# Shaping an antibody against a transposase-like protein

The target is a transposase-like protein from Pseudomonadota.

Target sequence: MSKTTKKFSPEVRDRAIRMVLDHEAEHPSRWAAVSSIAAKIGYSRATLHEWVKKTEVAEPAMAA

Starting antibody Fv, with VH and VL each numbered sequentially: VH: QVQLQQPGAELVKPGASVKMSCKASGYTFTDHDITWVKQRPGQGLEWIGDIYPGESITNYNEKFKSKATLTVDTSSSTAYMQLRSLTSEDSAVYYCARFSISDGPDDYVTYYWGQGTSVTVSS VL: DIVLTQSPVSLAVSLGQRATISCRASESVGDELFDGMYWYQQKPGQAPKLLIYRASNLESGIPARFSGSGSRTDFTLTIHPVEADDVATYYCQQDFFNPLTFGGGTKLEIK

The two are predicted to dock like this:
């Protein structure tokens, strides 16, 4: 159960990206939002930040 | 120019605590996190944790959660790490580093490193 | 925690030749978007210096003779041609999962 929810799951990644985007306006910057949310998940700040950036390049309508 | 200033050495006794500084200059201190890394001879590098000074958000390596406390003083642009209950296993060089990652269309990552503080725990 | 195993532990390479350093992760440290693998150079008495970020991206100011490749669990740092200034210890580091972890290091010597 626990192992499959952490790794190579598009659903976990999409949820983490959503958390950043939904809460970004509550913070002074994207990095601040990423830092706050990364403390709550098992992925690094750099990973979460890069996920959001890569998703915006690949899927602009989804990030907007 | 980004600089992180660390004291060169600390000599401490077993069981005591030490609080070391990392003074930042050349950038807006509250905009970037400070990462702390331990390096022992023969043991390589270990990530201790990081702190985002703007909101004092910390992430710790679980291994160091009972050993290290990360804080900041934004008025002096200084990050601190306190190590408690010192043993010989804590004798190491401790680096602070500023992680920087692009928010814009450019895709880059940079680290700016302090020169390290050598902590020696001796009886 | 993700264990990074570097090989070899040390190597000696003639000037002008190719040095190849391997880093193997105990679990995948990437996905289809990117790999969170970083390479550092450290000379005695100095802080680590970032060479490669996200597996294959050359950091600004680093000579093009350094390159990174690989994905998921198997990563390689290549130095070609090797120069005298490259004598150092090289570390891989994953920054994909918390806690961030480092490889044990590879010492490069000339000859």
């Amino acid at each position: 159960m626990s192992k499959t929810t952490k790794k190579f799951s598009p659903e976990v990644r999409d949820r983490a990206i959503r958390m950043v985007l939904d809460h970004e306006a509550e913070h002074p910057s994207r990095w601040a939002a990423v830092s706050s949310i990364a403390a709550k998940i098992g992925y690094s700040r750099a990973t979460l930040h890069e996920w959001v950036k890569k998703t915006e390049v690949a899927e602009p309508a989804m990030a907007a | 120019q980004v600089q992180l200033q660390q004291p060169g050495a600390e000599l401490v006794k077993p069981g005591a605590s030490v609080k070391m500084s990392c003074k930042a200059s050349g950038y807006t201190f509250t905009d970037h996190d400070i990462t702390w890394v331990k390096q022992r001879p023969g043991q390589g590098l270990e990530w201790i944790g990081d702190i985002y000074p703007g909101e004092s958000i910390t992430n710790y390596n679980e291994k160091f959660k009972s050993k290290a406390t990360l804080t900041v003083d934004t008025s002096s642009s200084t990050a601190y790490m306190q190590l408690r209950s010192l043993t010989s296993e804590d004798s190491a060089v401790y680096y602070c580093a500023r992680f920087s990652i692009s928010d814009g269309p450019d895709d880059y990552v940079t680290y700016y490193w302090g020169q390290g503080t050598s902590v020696t725990v001796s009886s | 925690d993700i264990v990074l195993t570097q090989s070899p532990v040390s190597l000696a390479v003639s000037l002008g030749q190719r040095a190849t350093i391997s880093c193997r992760a105990s679990e995948s440290v990437g996905d289809e978007l990117f790999d969170g693998m970083y390479w550092y150079q450290q000379k005695p008495g100095q802080a680590p210096k970032l060479l490669i970020y996200r597996a294959s991206n050359l950091e600004s100011g680093i000579p093009a003779r350094f390159s990174g490749s690989g994905s998921r669990t198997d990563f390689t740092l290549t130095i070609h041609p090797v120069e005298a200034d490259d004598v150092a210890t090289y570390y891989c580091q994953q920054d994909f999962f918390n806690p961030l972890t480092f490889g044990g290091g590879t010492k490069l010597e000339i000859k």

Nothing here has been measured: all structures and effects on binding are a model's predictions.

## The VL loops

What happens when VL phenylalanine 34, in CDR-L1, is changed to leucine? Computed binding stays about the same, and the starting design remains the current lead. Phe34 rests against the target's Thr47, Glu50, Trp51 and Lys54. Leucine reaches all but Lys54, while VL Leu33 gains contact with Trp51, so the ring seems dispensable.

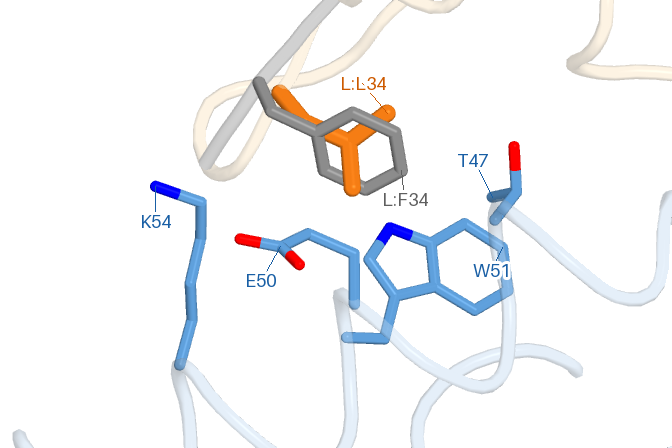
VL phenylalanine 34 (gray) to leucine (orange), with target Thr47, Glu50, Trp51 and Lys54 in blue. Dashes in these pictures mark polar contacts in a single prediction; the text follows the consensus of the predictions, so the two can differ.

How does VL aspartate 31 to phenylalanine fare in the same loop? This design is a poorer predicted binder and is set aside. Asp31 touches target Phe8, forms a salt bridge with Arg13 and hydrogen-bonds to Trp51. Phenylalanine keeps only the Phe8 contact, and VL Glu32 loses its own bridge to Arg13. A nonpolar ring apparently cannot replace the carboxylate's polar interactions.

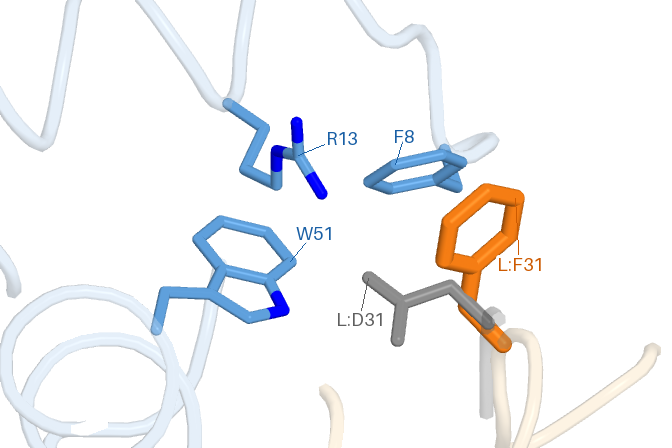
VL aspartate 31 to phenylalanine, beside target Phe8, Arg13 and Trp51.

What about VL aspartate 95 to asparagine, in CDR-L3? The predicted effect is positive, and this design becomes the current lead. Hydrogen bonds involving the backbone still link the position to target Ser44 and Thr47, although a side-chain bond to Ser44 drops out in this structure. Elsewhere, VL Asp31 and Leu33 settle against target Trp51, and VH Asp107 no longer sits near the like-charged target Glu50. The local contacts do not explain the gain, but these wider shifts may.

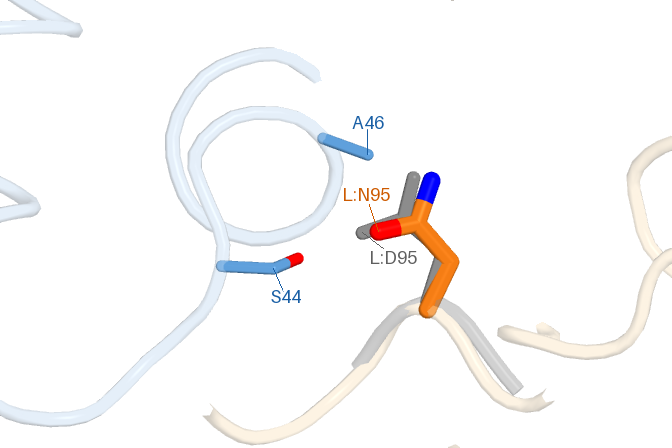
VL aspartate 95 to asparagine, near target Ser44 and Ala46.

With Asn95 in place, what does VL phenylalanine 34 to asparagine do? Computed binding goes up, and the mutation is kept. In this background the ring lies against target Ala46, Thr47 and Glu50. Asparagine still touches Glu50 and now hydrogen-bonds to Thr47, while CDR-H3 gains bonds to target His49 and Lys53. Since leucine makes little difference here, the benefit plausibly comes from giving Thr47 a polar partner.

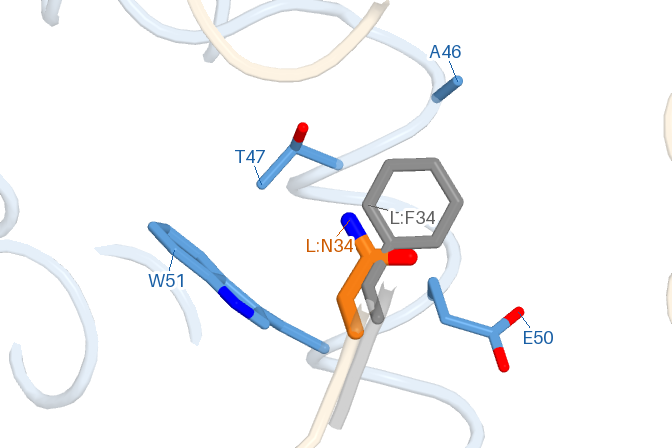
VL phenylalanine 34 to asparagine, with target Ala46, Thr47, Glu50 and Trp51.

## CDR-H2 and the VL side of the interface

What follows from pairing VH aspartate 50 to glutamate, in CDR-H2, with VL asparagine 98 to serine, in CDR-L3? The design is more likely to bind, by the model, and becomes the current lead. Glu50 keeps the salt bridge to target Arg45 and also lays its longer side chain against it. Ser98 preserves the backbone hydrogen bonds to target Lys6 and Gly42, and VL Phe96 adds one to target Ser44. Neither mutation is tested alone, so neither can take the credit.

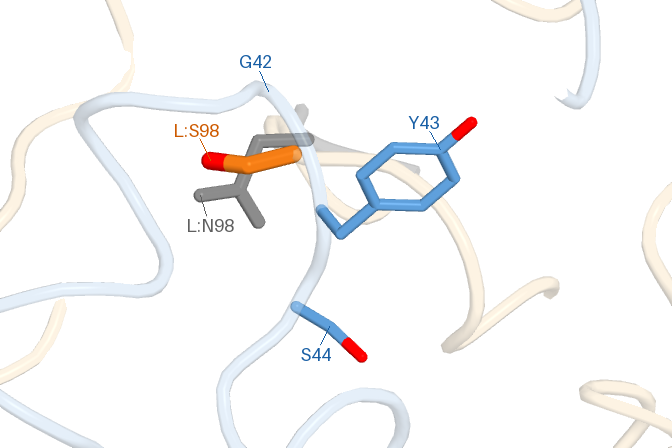
VL asparagine 98 to serine, beside target Gly42, Tyr43 and Ser44.

How does CDR-L3 respond to VL phenylalanine 97 to isoleucine? Computed binding goes down, so Phe97 stays. Its ring spans target Lys6, Lys7 and Tyr43, whereas isoleucine reaches only Tyr43. Lysines have long hydrocarbon stems, which a broad ring probably covers better than a compact, branched side chain.

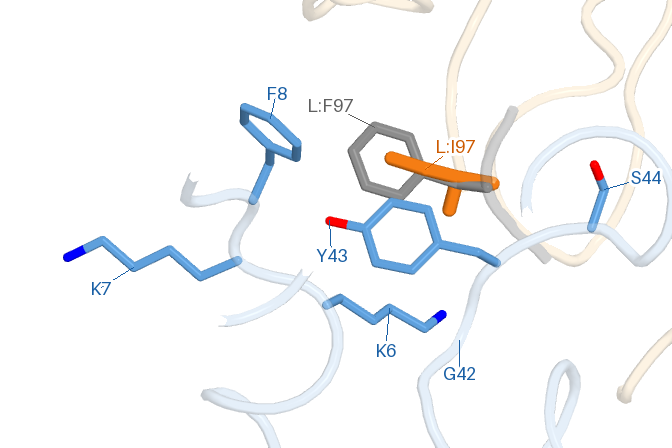
VL phenylalanine 97 to isoleucine, with target Lys6, Lys7, Phe8 and Tyr43.

What comes of VH glutamate 55 to glutamine together with VH threonine 58 to lysine, both in CDR-H2? The predicted effect is roughly neutral, and neither is kept. Position 55 leans on target Pro28 with or without its charge, and position 58 only grazes target Arg45 either way. Neither forms a salt bridge, which may be why the shift in charge matters little.

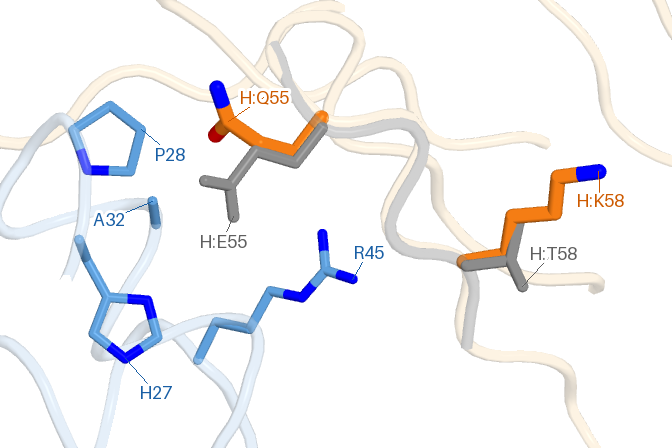
VH glutamate 55 to glutamine and threonine 58 to lysine, with target His27, Pro28, Ala32 and Arg45.

And VL aspartate 31 to asparagine, back in CDR-L1? This is a far poorer predicted binder, and the current lead stands. Asp31 nestles against target Phe8 and Trp51, hydrogen-bonding to the latter and pairing with Arg13. The model cannot place the mutant on the target reliably, so its contacts are unknown. Asparagine keeps the size but, like phenylalanine, lacks the charge, suggesting that the negative charge matters here.

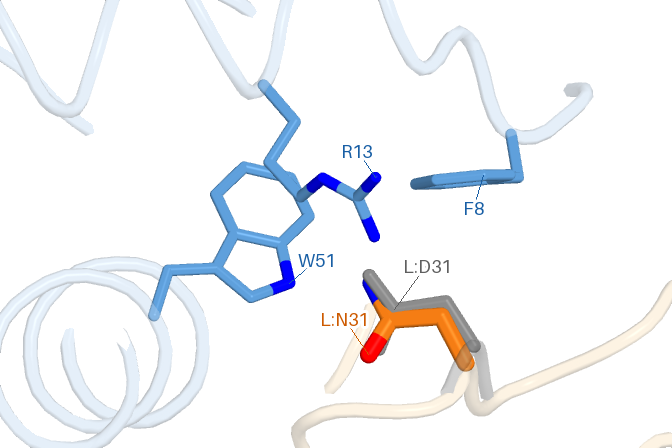
VL aspartate 31 to asparagine, with the variant laid onto the earlier design's pose beside target Phe8, Arg13 and Trp51.

## The VH loops around target Trp31

What does VH isoleucine 101 to leucine change in CDR-H3? Computed binding holds about steady, and Ile101 is retained. Both isomers sit against target Trp31, Ala46 and His49, so this patch seems to accept either branching pattern.

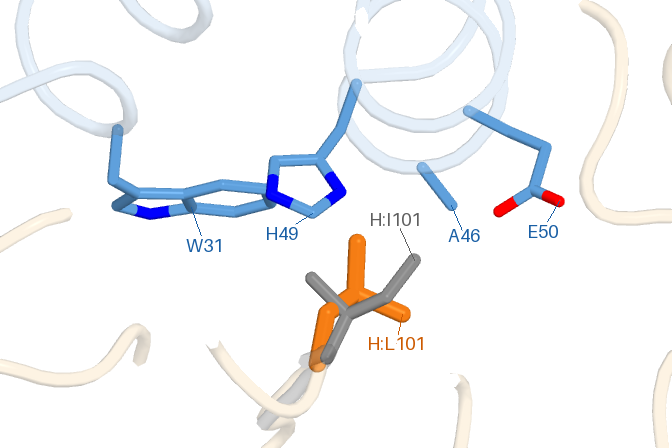
VH isoleucine 101 to leucine, with target Trp31, Ala46, His49 and Glu50.

In the same loop, how does VH phenylalanine 99 to asparagine turn out? The design is about as likely to bind, by the model, and is not adopted. Phe99 touches target Trp31 and Ala46, while asparagine makes no lasting contact. The loop also loses hydrogen bonds to target His49 and Lys53. A new salt bridge from VH Asp107 to Lys53 may offset these losses.

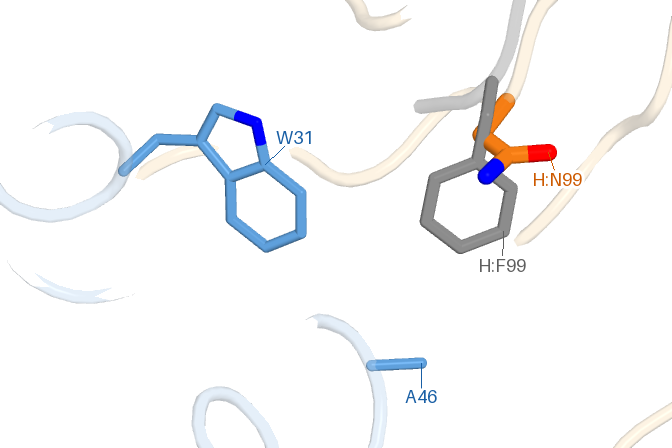
VH phenylalanine 99 to asparagine, near target Trp31 and Ala46.

What is the effect of VH tyrosine 52 to phenylalanine, in CDR-H2? Predicted binding is essentially unchanged, so the current lead keeps Tyr52. Removing the hydroxyl removes a hydrogen bond to target Ser29, but the ring still lies against Trp31 and Ala32. That bond appears to contribute little.

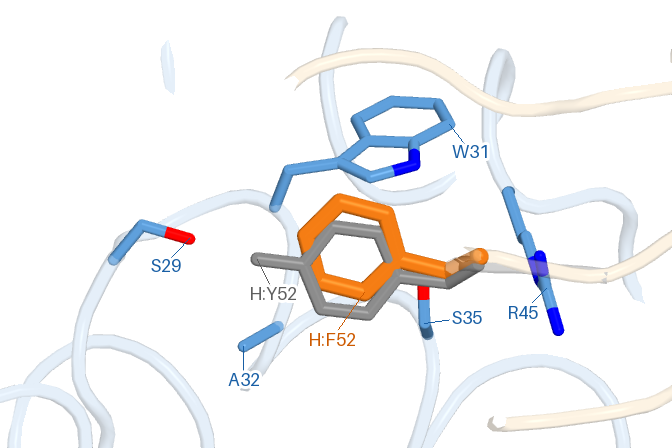
VH tyrosine 52 to phenylalanine, with target Ser29, Trp31 and Ala32.

What if the mutation is VH tyrosine 52 to isoleucine instead? The predicted effect is negative, and it is dropped. Isoleucine gives up target Ser29, Trp31 and Ala32 and touches Ser35. VH Asp33 also stops resting on Trp31, and VH Ile57 loses its backbone bond to target Arg45. Read alongside phenylalanine, this points to the ring as the useful part of Tyr52.

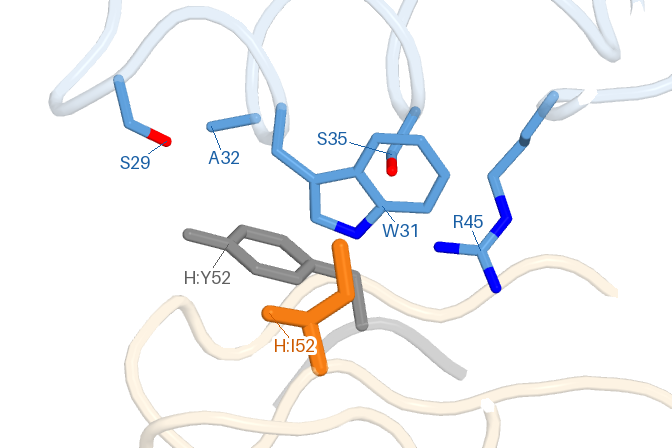
VH tyrosine 52 to isoleucine, with target Ser29, Trp31, Ala32 and Ser35.

## Along the target from Gly42 to Lys54

How does the design fare with VH glutamate 50 back to aspartate, plus VL leucine 33 to glycine in CDR-L1? Computed binding goes down sharply, and both mutations are discarded. Asp50 holds target Arg45 much as Glu50 does. Leu33 lies against target Arg13, Trp51 and Lys54, whereas glycine has no stable contact. VL Glu32 also loses its bridge to Arg13, and VL Asn34 its bond to target Thr47. A stripped, more flexible CDR-L1 is the likelier cause, though the paired mutations prevent a firm assignment.

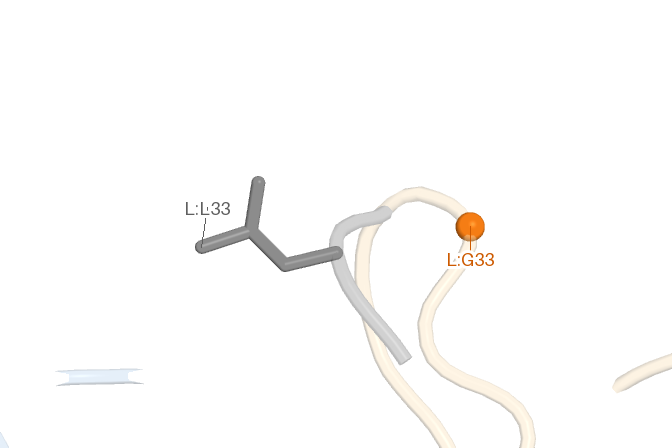
VL leucine 33 to glycine, with the old binder laid onto the new pose and no target residue close enough to draw.

What does VL phenylalanine 96 to asparagine do in CDR-L3? The design is much less likely to bind, by the model, so Phe96 remains. Its ring fits among target Phe8, Tyr43, Thr47 and Trp51. Asparagine retains backbone bonds to Ser44 and Thr47 and adds a side-chain bond to Thr47, but loses all that packing. Unlike at VL position 34, a polar bond seems a poor trade within this aromatic cluster.

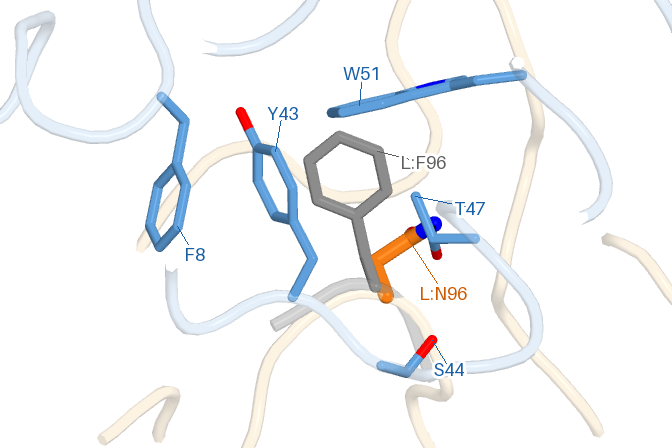
VL phenylalanine 96 to asparagine, among target Phe8, Tyr43, Ser44, Thr47 and Trp51.

How about VL serine 98 to tryptophan, further along that loop? It gives a poorer predicted binder and is not kept. Tryptophan preserves the backbone bond to target Gly42 and presses against Ala39, Gly42 and Tyr43, but loses the bond to Lys6. VH Asp33 also loses its packing with target Trp31, and VH Ile57 its bond to target Arg45. The added bulk may unsettle the fit elsewhere.

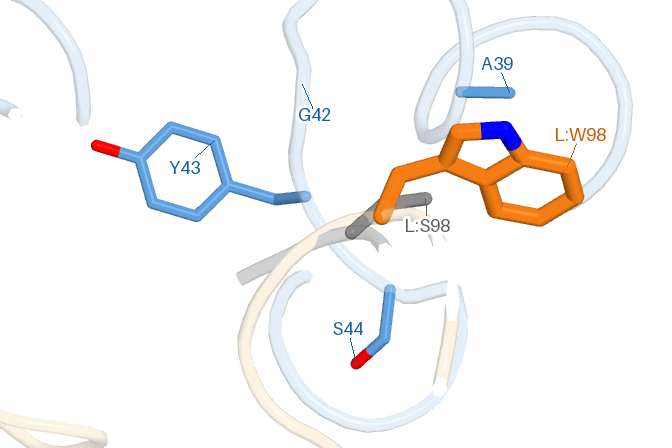
VL serine 98 to tryptophan, with target Ala39, Gly42, Tyr43 and Ser44.

## The whole interface

The best design combines VH aspartate 50 to glutamate with VL phenylalanine 34 to asparagine, aspartate 95 to asparagine and asparagine 98 to serine. It is a far better predicted binder than the start, with a confidently modelled interface.

Its sequence: VH: QVQLQQPGAELVKPGASVKMSCKASGYTFTDHDITWVKQRPGQGLEWIGEIYPGESITNYNEKFKSKATLTVDTSSSTAYMQLRSLTSEDSAVYYCARFSISDGPDDYVTYYWGQGTSVTVSS VL: DIVLTQSPVSLAVSLGQRATISCRASESVGDELNDGMYWYQQKPGQAPKLLIYRASNLESGIPARFSGSGSRTDFTLTIHPVEADDVATYYCQQNFFSPLTFGGGTKLEIK

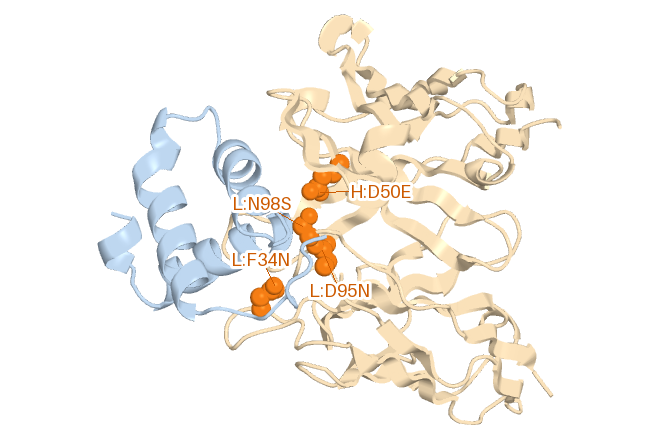
The final complex, with the target pale blue, the binder pale orange and side chains that differ from the start as orange spheres.

On VL, the predictions favor a negative charge at position 31 facing target Arg13, an aromatic ring at 96 among target Phe8, Tyr43 and Trp51, and another at 97 beside target Lys6 and Lys7. A hydrophobic side chain at VL 33 probably matters too. Neutral, polar asparagines suit VL 34 and 95, near target Thr47.

On VH, they favor an aromatic ring at 52 against target Trp31, and glutamate at 50 facing target Arg45, judged together with serine at VL 98. VH 55, 58, 99 and 101 tolerate the mutations tried, without predicted gain.

By the model, the changes to avoid are neutralizing VL Asp31, removing the rings at VL 96, VL 97 or VH 52, crowding VL 98 with a bulky residue and, probably, cutting VL Leu33 down to glycine.